# Designing a minibinder against V-type ATP synthase subunit F

The target was V-type ATP synthase subunit F from a Thermoprotei archaeon.

Target sequence: MTIVAIGSDISIESLKILGARVLLVKDIENKDELAQIYSTILDSRAVIIEEELYKVVSNDLENILSTMSRPPLLIVVPNFKKPETDRLKELHERISLAIGVKLKWSK

Starting binder sequence: DELAKEFFKLAEDAIKKAKSKKASKKQKKTIAEALIIMGLSMLENGHISKEEFEDHYEEVLEFYNQ

Co-folded model of the target and the binder:
Amino acid sequence: MTIVAIGSDISIESLKILGARVLLVKDIENKDELAQIYSTILDSRAVIIEEELYKVVSNDLENILSTMSRPPLLIVVPNFKKPETDRLKELHERISLAIGVKLKWSK
Amino acid sequence: DELAKEFFKLAEDAIKKAKSKKASKKQKKTIAEALIIMGLSMLENGHISKEEFEDHYEEVLEFYNQ
Repeated sequence: MTIVAIGSDISIESLKILGARVLLVKDIENKDELAQIYSTILDSRAVIIEEELYKVVSNDLENILSTMSRPPLLIVVPNFKKPETDRLKELHERISLAIGVKLKWSK
Repeated sequence: DELAKEFFKLAEDAIKKAKSKKASKKQKKTIAEALIIMGLSMLENGHISKEEFEDHYEEVLEFYNQ
């Protein structure tokens, strides 16, 4: 599974253990960095991208992906600079929505 | 589903590597959050069942708490 992980925070580098190619973005408005991002996404099966970066590129990315017969799976992650408690709260809410209301996790 | 099989192997391998390399607490948390979010994306796109996601979540949570 070819994975690309794209982020602005250094914690994204930890995702290399997934076998992901990591792109650490310095300036999302830089045309050369954007071109590299899009090119790398085209060759991937899954893309992990920070939500703030995704918001900047989402329109262009949606246009590109709409032309592909097998677009990569998009995985939007929160900015890892956000407090852990906020990220975990948001994550627990997403899990509850995805698997149905009131499933107990602490079994 | 071929994507599901690839994902579960990737997740298993990643957890094993993180344990063997004695990843820091911060690194484990980042890896665990990513694996859970990837599992949610797989579930939402119909690549895995709710039961498969629950099994995945329990494994990742165990890793996260070590």

All structures and binding outcomes were computed, and none was measured experimentally.

## 1. L3M and K29E

Binder L3, in helix 1, lay against target M1, while K29, in helix 2, formed a salt bridge with target E84. Replacing them with methionine and glutamate improved predicted binding.

M3 kept the contact with M1. E29 formed a salt bridge with target R87, although it also sat near the like-charged E84. Elsewhere, binder T30 reached target L15 and binder Y57 reached target K104. The new charge pairing may have helped, but the changes were not tested separately. Both were carried forward in the incumbent, the best design so far.

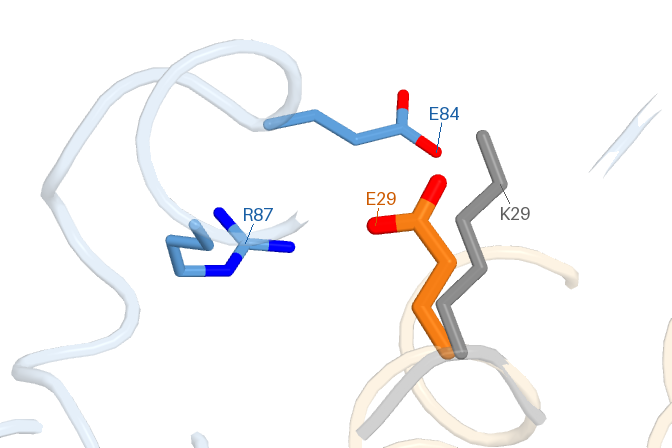
K29E beside target E84 and R87, with the old side chain in gray, the new one in orange and target residues in blue. Throughout, dashed lines are the polar contacts of just the one model drawn; the description keeps to bonds found in a majority of the models.

## 2. T30I, M38F and Y57K

In helix 2, T30 touched target S14, L15 and F80, and M38 touched I48 and I75. Y57, in helix 3, rested against target I95, L103, K104 and W105 and hydrogen-bonded to the backbone of the last two. With all three replaced, predicted affinity increased.

I30 added target S11 to its neighbors, and F38 spread across M1, I3, A46 and I75. K57 retained only I95 and L103. Fuller nonpolar packing at positions 30 and 38 plausibly outweighed the lost hydrogen bonds, though no single change could be credited. This variant became the incumbent.

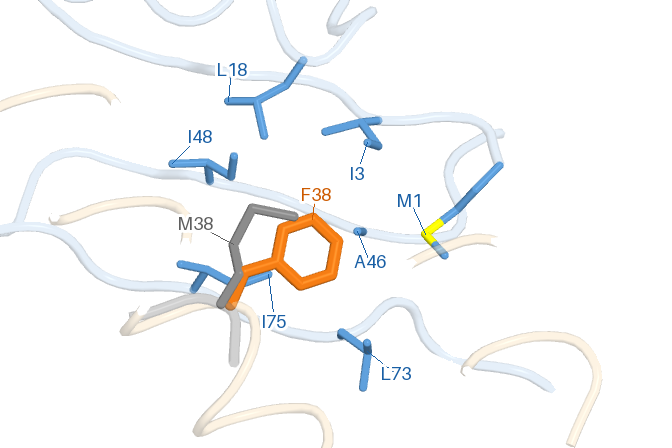
M38F among target M1, I3, A46, I48 and I75.

## 3. E33Y and L40F

Both changes put aromatic rings on helix 2, where E33 had touched target P78 and formed a salt bridge with R87, and L40 had lain along R94. Predicted binding was essentially unchanged.

Y33 contacted target V77, P78, F80, R87, L88 and L91, and F40 shifted to I95, A98 and I99. The added packing may have been offset by the loss of the salt bridge and of binder Y64's hydrogen bond to target E84. The incumbent was retained.

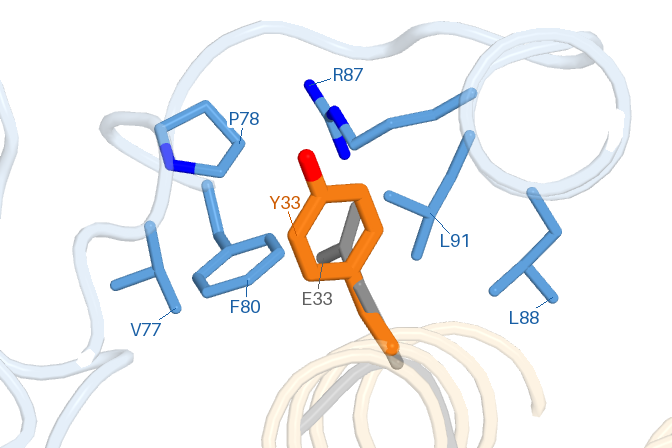
E33Y with target V77, P78, F80, R87, L88 and L91.

## 4. E29V, E33D and F38R

Binder E29 and E33 both paired with target R87, and F38 occupied the nonpolar patch around target I3 and I75. Predicted affinity decreased sharply, and the variant was discarded.

The complex could not be modelled reliably, so new contacts could not be assigned. Arginine would bring a charge into the nonpolar patch, valine cannot form a salt bridge, and the shorter aspartate might not reach R87. Any of these could have contributed.

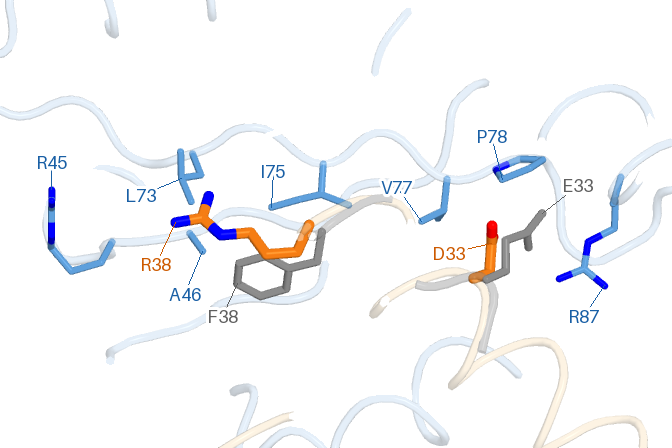
F38R and E33D laid onto the incumbent's pose, near target A46, I75, P78 and R87.

## 5. F38N, E54A and Y64K

F38 covered target M1, I3, A46 and I75. In helix 3, E54 grazed target I99 and V101, while Y64 hydrogen-bonded to E84 and leaned on W105. Together, the changes greatly reduced predicted binding and were not kept.

N38 touched only I75, A54 had no stable partner, and binder helix 1 lost its contacts with target M1. New salt bridges, from K64 to target E84 and from binder E44 to target R94, did not compensate. A small polar residue probably left the nonpolar patch poorly covered, although its effect was not isolated.

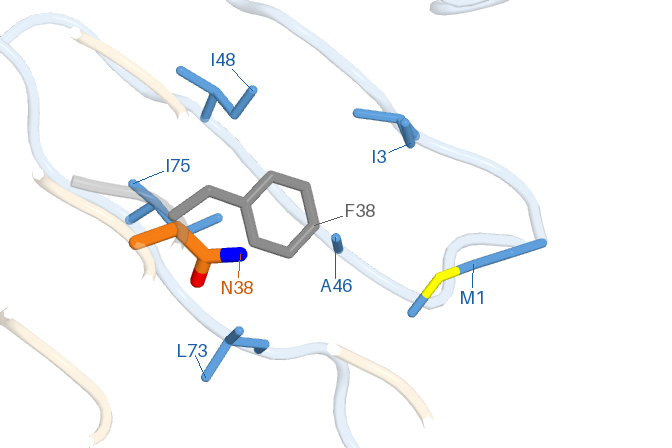
F38N with target M1, I3, A46, I48, L73 and I75.

## 6. L40F and E52Q

Binder L40 rested on target R94, whereas E52, in helix 3, had no persistent target contact. The pair left predicted affinity about where it had been.

F40 touched target R94, I95 and A98, and Q52 remained clear of the target. As in trial 3, phenylalanine broadened the contact without an evident benefit, suggesting that leucine already supplied enough bulk. The incumbent stood.

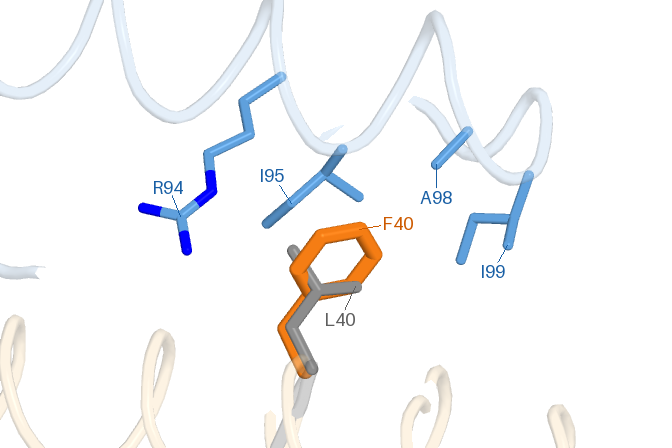
L40F beside target R94, I95, A98 and I99.

## 7. L40A and Y64F

This trial shortened L40, which lay against target R94, and removed the hydroxyl from Y64, which bonded to target E84 and touched W105. Predicted binding was reduced.

A40 made only marginal contact with target I95, and F64 moved against L88, having no group to bond with E84. Binder E29 also lost its salt bridge to target R87. Lost packing, lost polar contacts or both could explain the decline, and neither change was adopted.

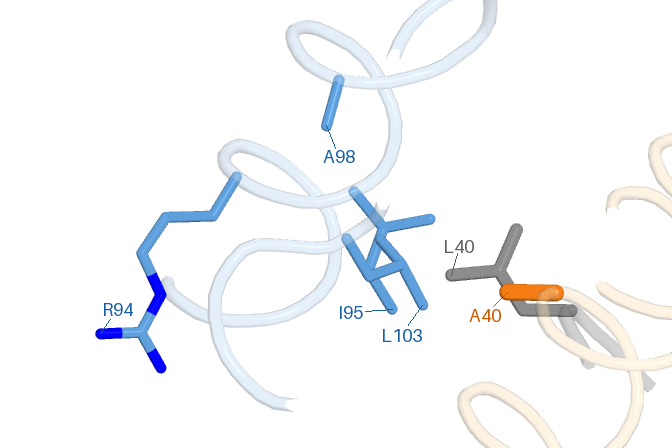
L40A near target R94, I95, A98 and L103.

## 8. L40F and M42A

In helix 2, L40 contacted target R94 and M42 contacted L73, a target strand residue. Predicted affinity decreased, leaving the incumbent in place.

F40 reached target I95, A98 and I99, but A42 scarcely reached L73. Binder M3 lost its contacts with target M1 and L73, and binder E6 lost its hydrogen bond to M1. Because L40F had been tolerated in trials 3 and 6, the shortening of M42 was the likelier cause.

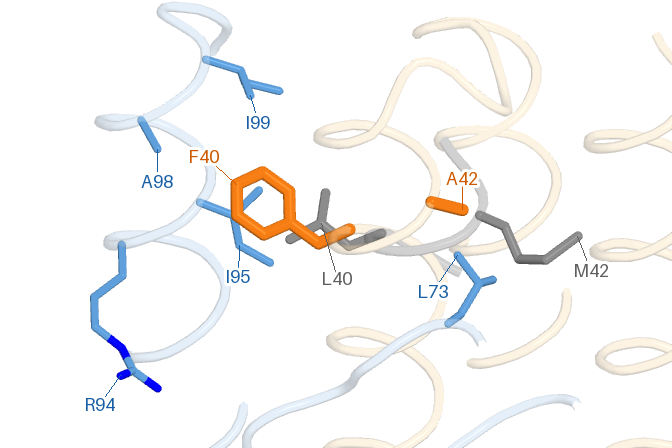
L40F and M42A with target L73, R94, I95, A98 and I99.

## 9. F38E and L43T

F38 sat among target M1, I3, A46 and I75, while L43, further along helix 2, only brushed I99. A large reduction in predicted binding followed, and the variant was dropped.

No reliable binding pose emerged. Burying a carboxylate among nonpolar side chains is costly, which made F38E the stronger suspect, though threonine could also have weakened the helix. With trials 4 and 5, this suggested that the patch accommodates neither charge nor a small polar group.

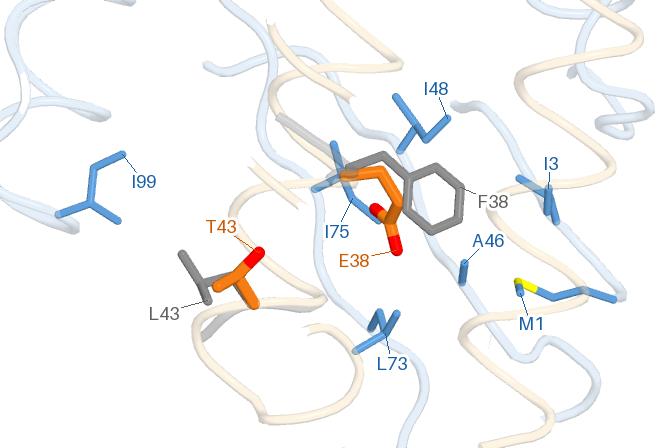
F38E and L43T laid onto the incumbent's pose, near target I3, A46, I75 and I99.

## 10. E29R, L35Y and L61I

Binder E29 bridged to target R87 while lying beside E84. L35, in helix 2, touched target L18, and L61, in helix 3, touched L103 and W105. Predicted affinity decreased substantially.

R29 paired with E84 instead, as the original lysine had. Y35 still met L18, I61 kept only W105, and binder K26 lost its hydrogen bond to the backbone of target F80. The result was consistent with a preference for an acid at position 29, but tyrosine's bulk or isoleucine's branching could also have disturbed the fit. None of the changes was kept.

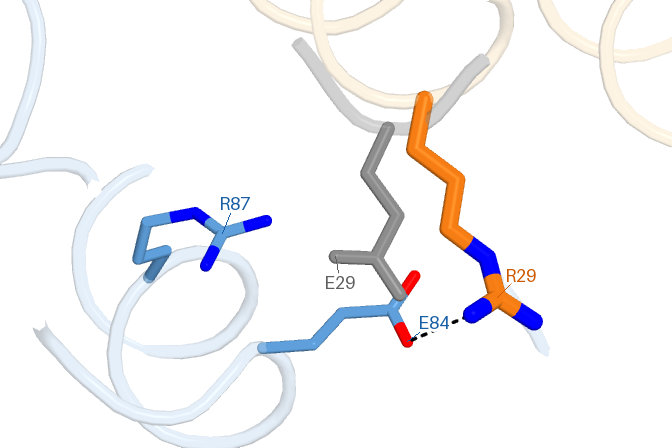
E29R beside target E84 and R87.

## 11. E6V and Q27R

E6, in helix 1, touched target M1 and hydrogen-bonded to its backbone, while Q27, in helix 2, lay just within reach of target S14. There was no appreciable change in predicted binding.

V6 kept the contact with M1 without the hydrogen bond, and R27 remained peripheral. Binder S41 gained a hydrogen bond to the backbone of target L74. The bond from E6 therefore appeared dispensable or replaceable. The incumbent was retained.

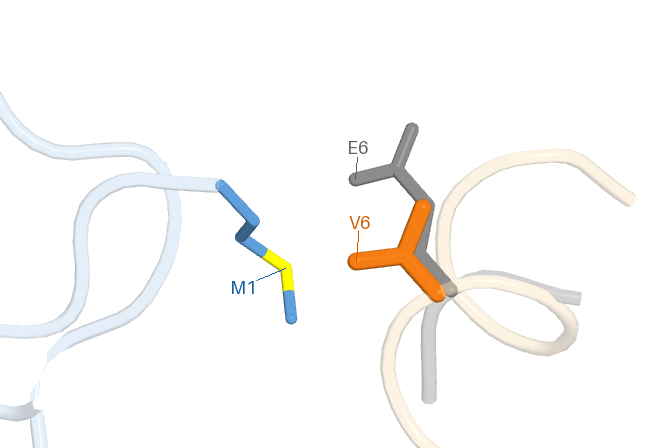
E6V next to target M1.

## 12. E44F and N65M

E44, in helix 2, made glancing contact with target A98, and N65, near the binder's C-terminus, hydrogen-bonded to the backbone of target W105. These nonpolar replacements strongly reduced predicted binding and were discarded.

Neither F44 nor M65 found a stable target contact. Besides the bond to W105, those from binder E6 and K26 to the backbone of target M1 and F80 disappeared. Polar contacts seemed to have been surrendered for little packing, although the local changes did not fully explain so large an effect.

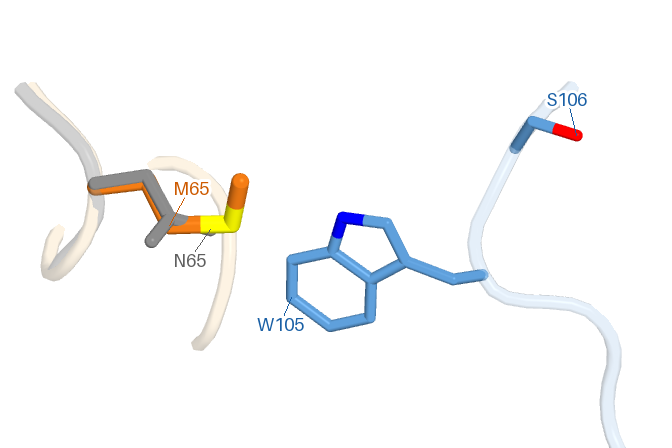
N65M near target W105 and S106.

## 13. E33Q, I37T and N45D

All three sites lay in helix 2. E33 paired with target R87, I37 nestled among I75, V77, L91 and R94, and N45 touched L73. The variant showed a decrease in predicted affinity and was set aside.

Q33 kept P78 but lost the salt bridge, and T37 reached only I75 and V77. D45 still touched L73, although binder M42 no longer did. Weaker charge pairing and thinner packing were both plausible causes.

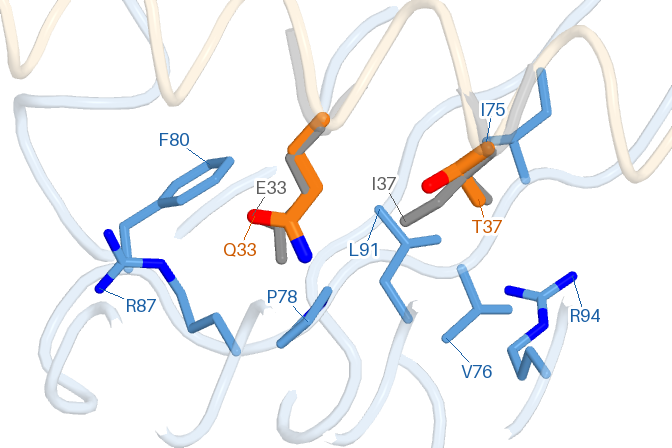
I37T and E33Q with target I75, P78, R87, L91 and R94.

## 14. I37S and F38M

Binder I37 spanned target strand residues I75 and V77 and helix residues L91 and R94, while F38 covered M1, I3, A46 and I75. Predicted binding was reduced, so the incumbent stood.

S37 only grazed isoleucine's former partners. M38, the starting residue, touched target I3, I48 and I75, and binder E6 lost contact with target M1. As in trial 13, a smaller polar residue probably underfilled the site at position 37, though losing the aromatic ring may also have mattered.

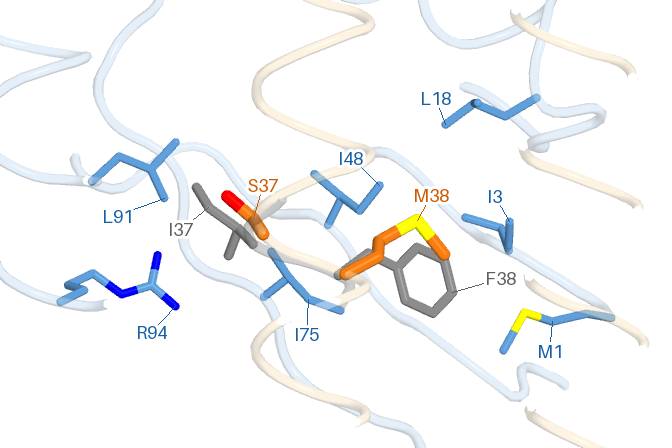
F38M and I37S among target M1, I3, I48, I75, L91 and R94.

## 15. I36P and E44P

Two prolines were placed in helix 2, replacing I36, which lay against target L91, I95 and W105, and E44, which skimmed A98. Predicted affinity decreased steeply, and the variant was rejected.

The binder could not be placed on the target with confidence. Proline lacks the backbone NH needed for helical hydrogen bonding, so the changes probably distorted the main binding helix as well as removing the packing of I36.

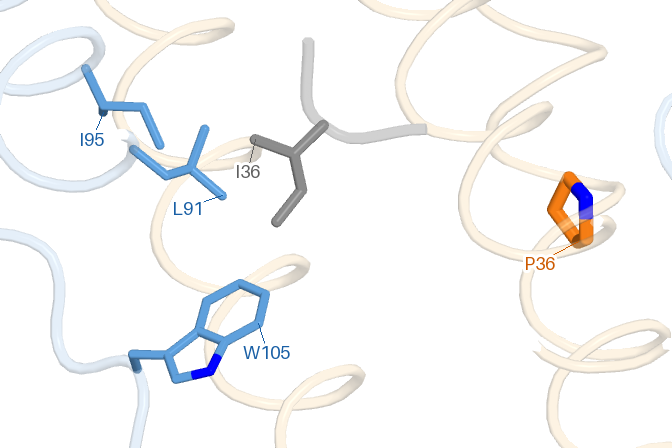
I36P laid onto the incumbent's pose, beside target L91, I95 and W105.

## 16. A14S, I30L and E33K

A14, in helix 1, touched target I17 and L18. In helix 2, I30 contacted target S11, S14, L15 and F80, and E33 paired with R87. Predicted binding was greatly reduced.

The binder shifted on the target. Its S14 kept only L18, and L30 lost target S14. K33 touched target L91 and hydrogen-bonded to the backbone of N79, with no bridge to R87. Repulsion between the lysine and R87 may have driven the shift, but the other changes could have contributed. The incumbent was retained.

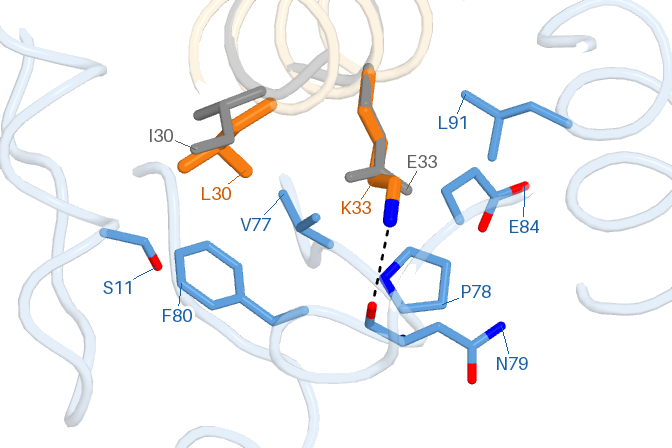
I30L and E33K with target S11, N79, F80 and L91.

## The final design

The best design overall came from trial 2 and carried L3M, K29E, T30I, M38F and Y57K. Its predicted binding was greatly improved over the start, and its interface was modelled with confidence.

Final binder sequence: DEMAKEFFKLAEDAIKKAKSKKASKKQKEIIAEALIIFGLSMLENGHISKEEFEDHKEEVLEFYNQ

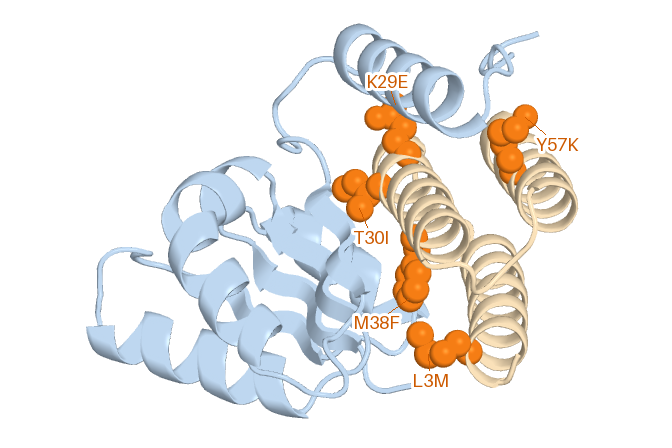
The final complex, with the target in pale blue, the binder in pale orange and side chains that differ from the start as orange spheres.

## What the predictions favored

Binder helix 2 carried most of the interface, although combined changes left individual contributions uncertain. The predictions favored a large nonpolar residue at position 38, with phenylalanine covering target M1, I3, A46 and I75. They also favored isoleucine at 30 against L15 and F80, isoleucine at 36 and 37 against L91 and its neighbors, and methionine at 42 against L73. Position 40 accepted leucine or phenylalanine.

Around this core, the predictions favored glutamates at 29 and 33 facing target R87, although tyrosine with broader packing was tolerated at 33. On helix 3, the best design kept the hydrogen bonds from Y64 to target E84 and from N65 to the W105 backbone. Binder positions 6, 27 and 52 appeared permissive.

The predictions argued against charged or small polar residues at 38, smaller side chains at 37, 40 and 42, new positive charges near target R87, nonpolar replacement of 44 and 65 together, and proline in helix 2.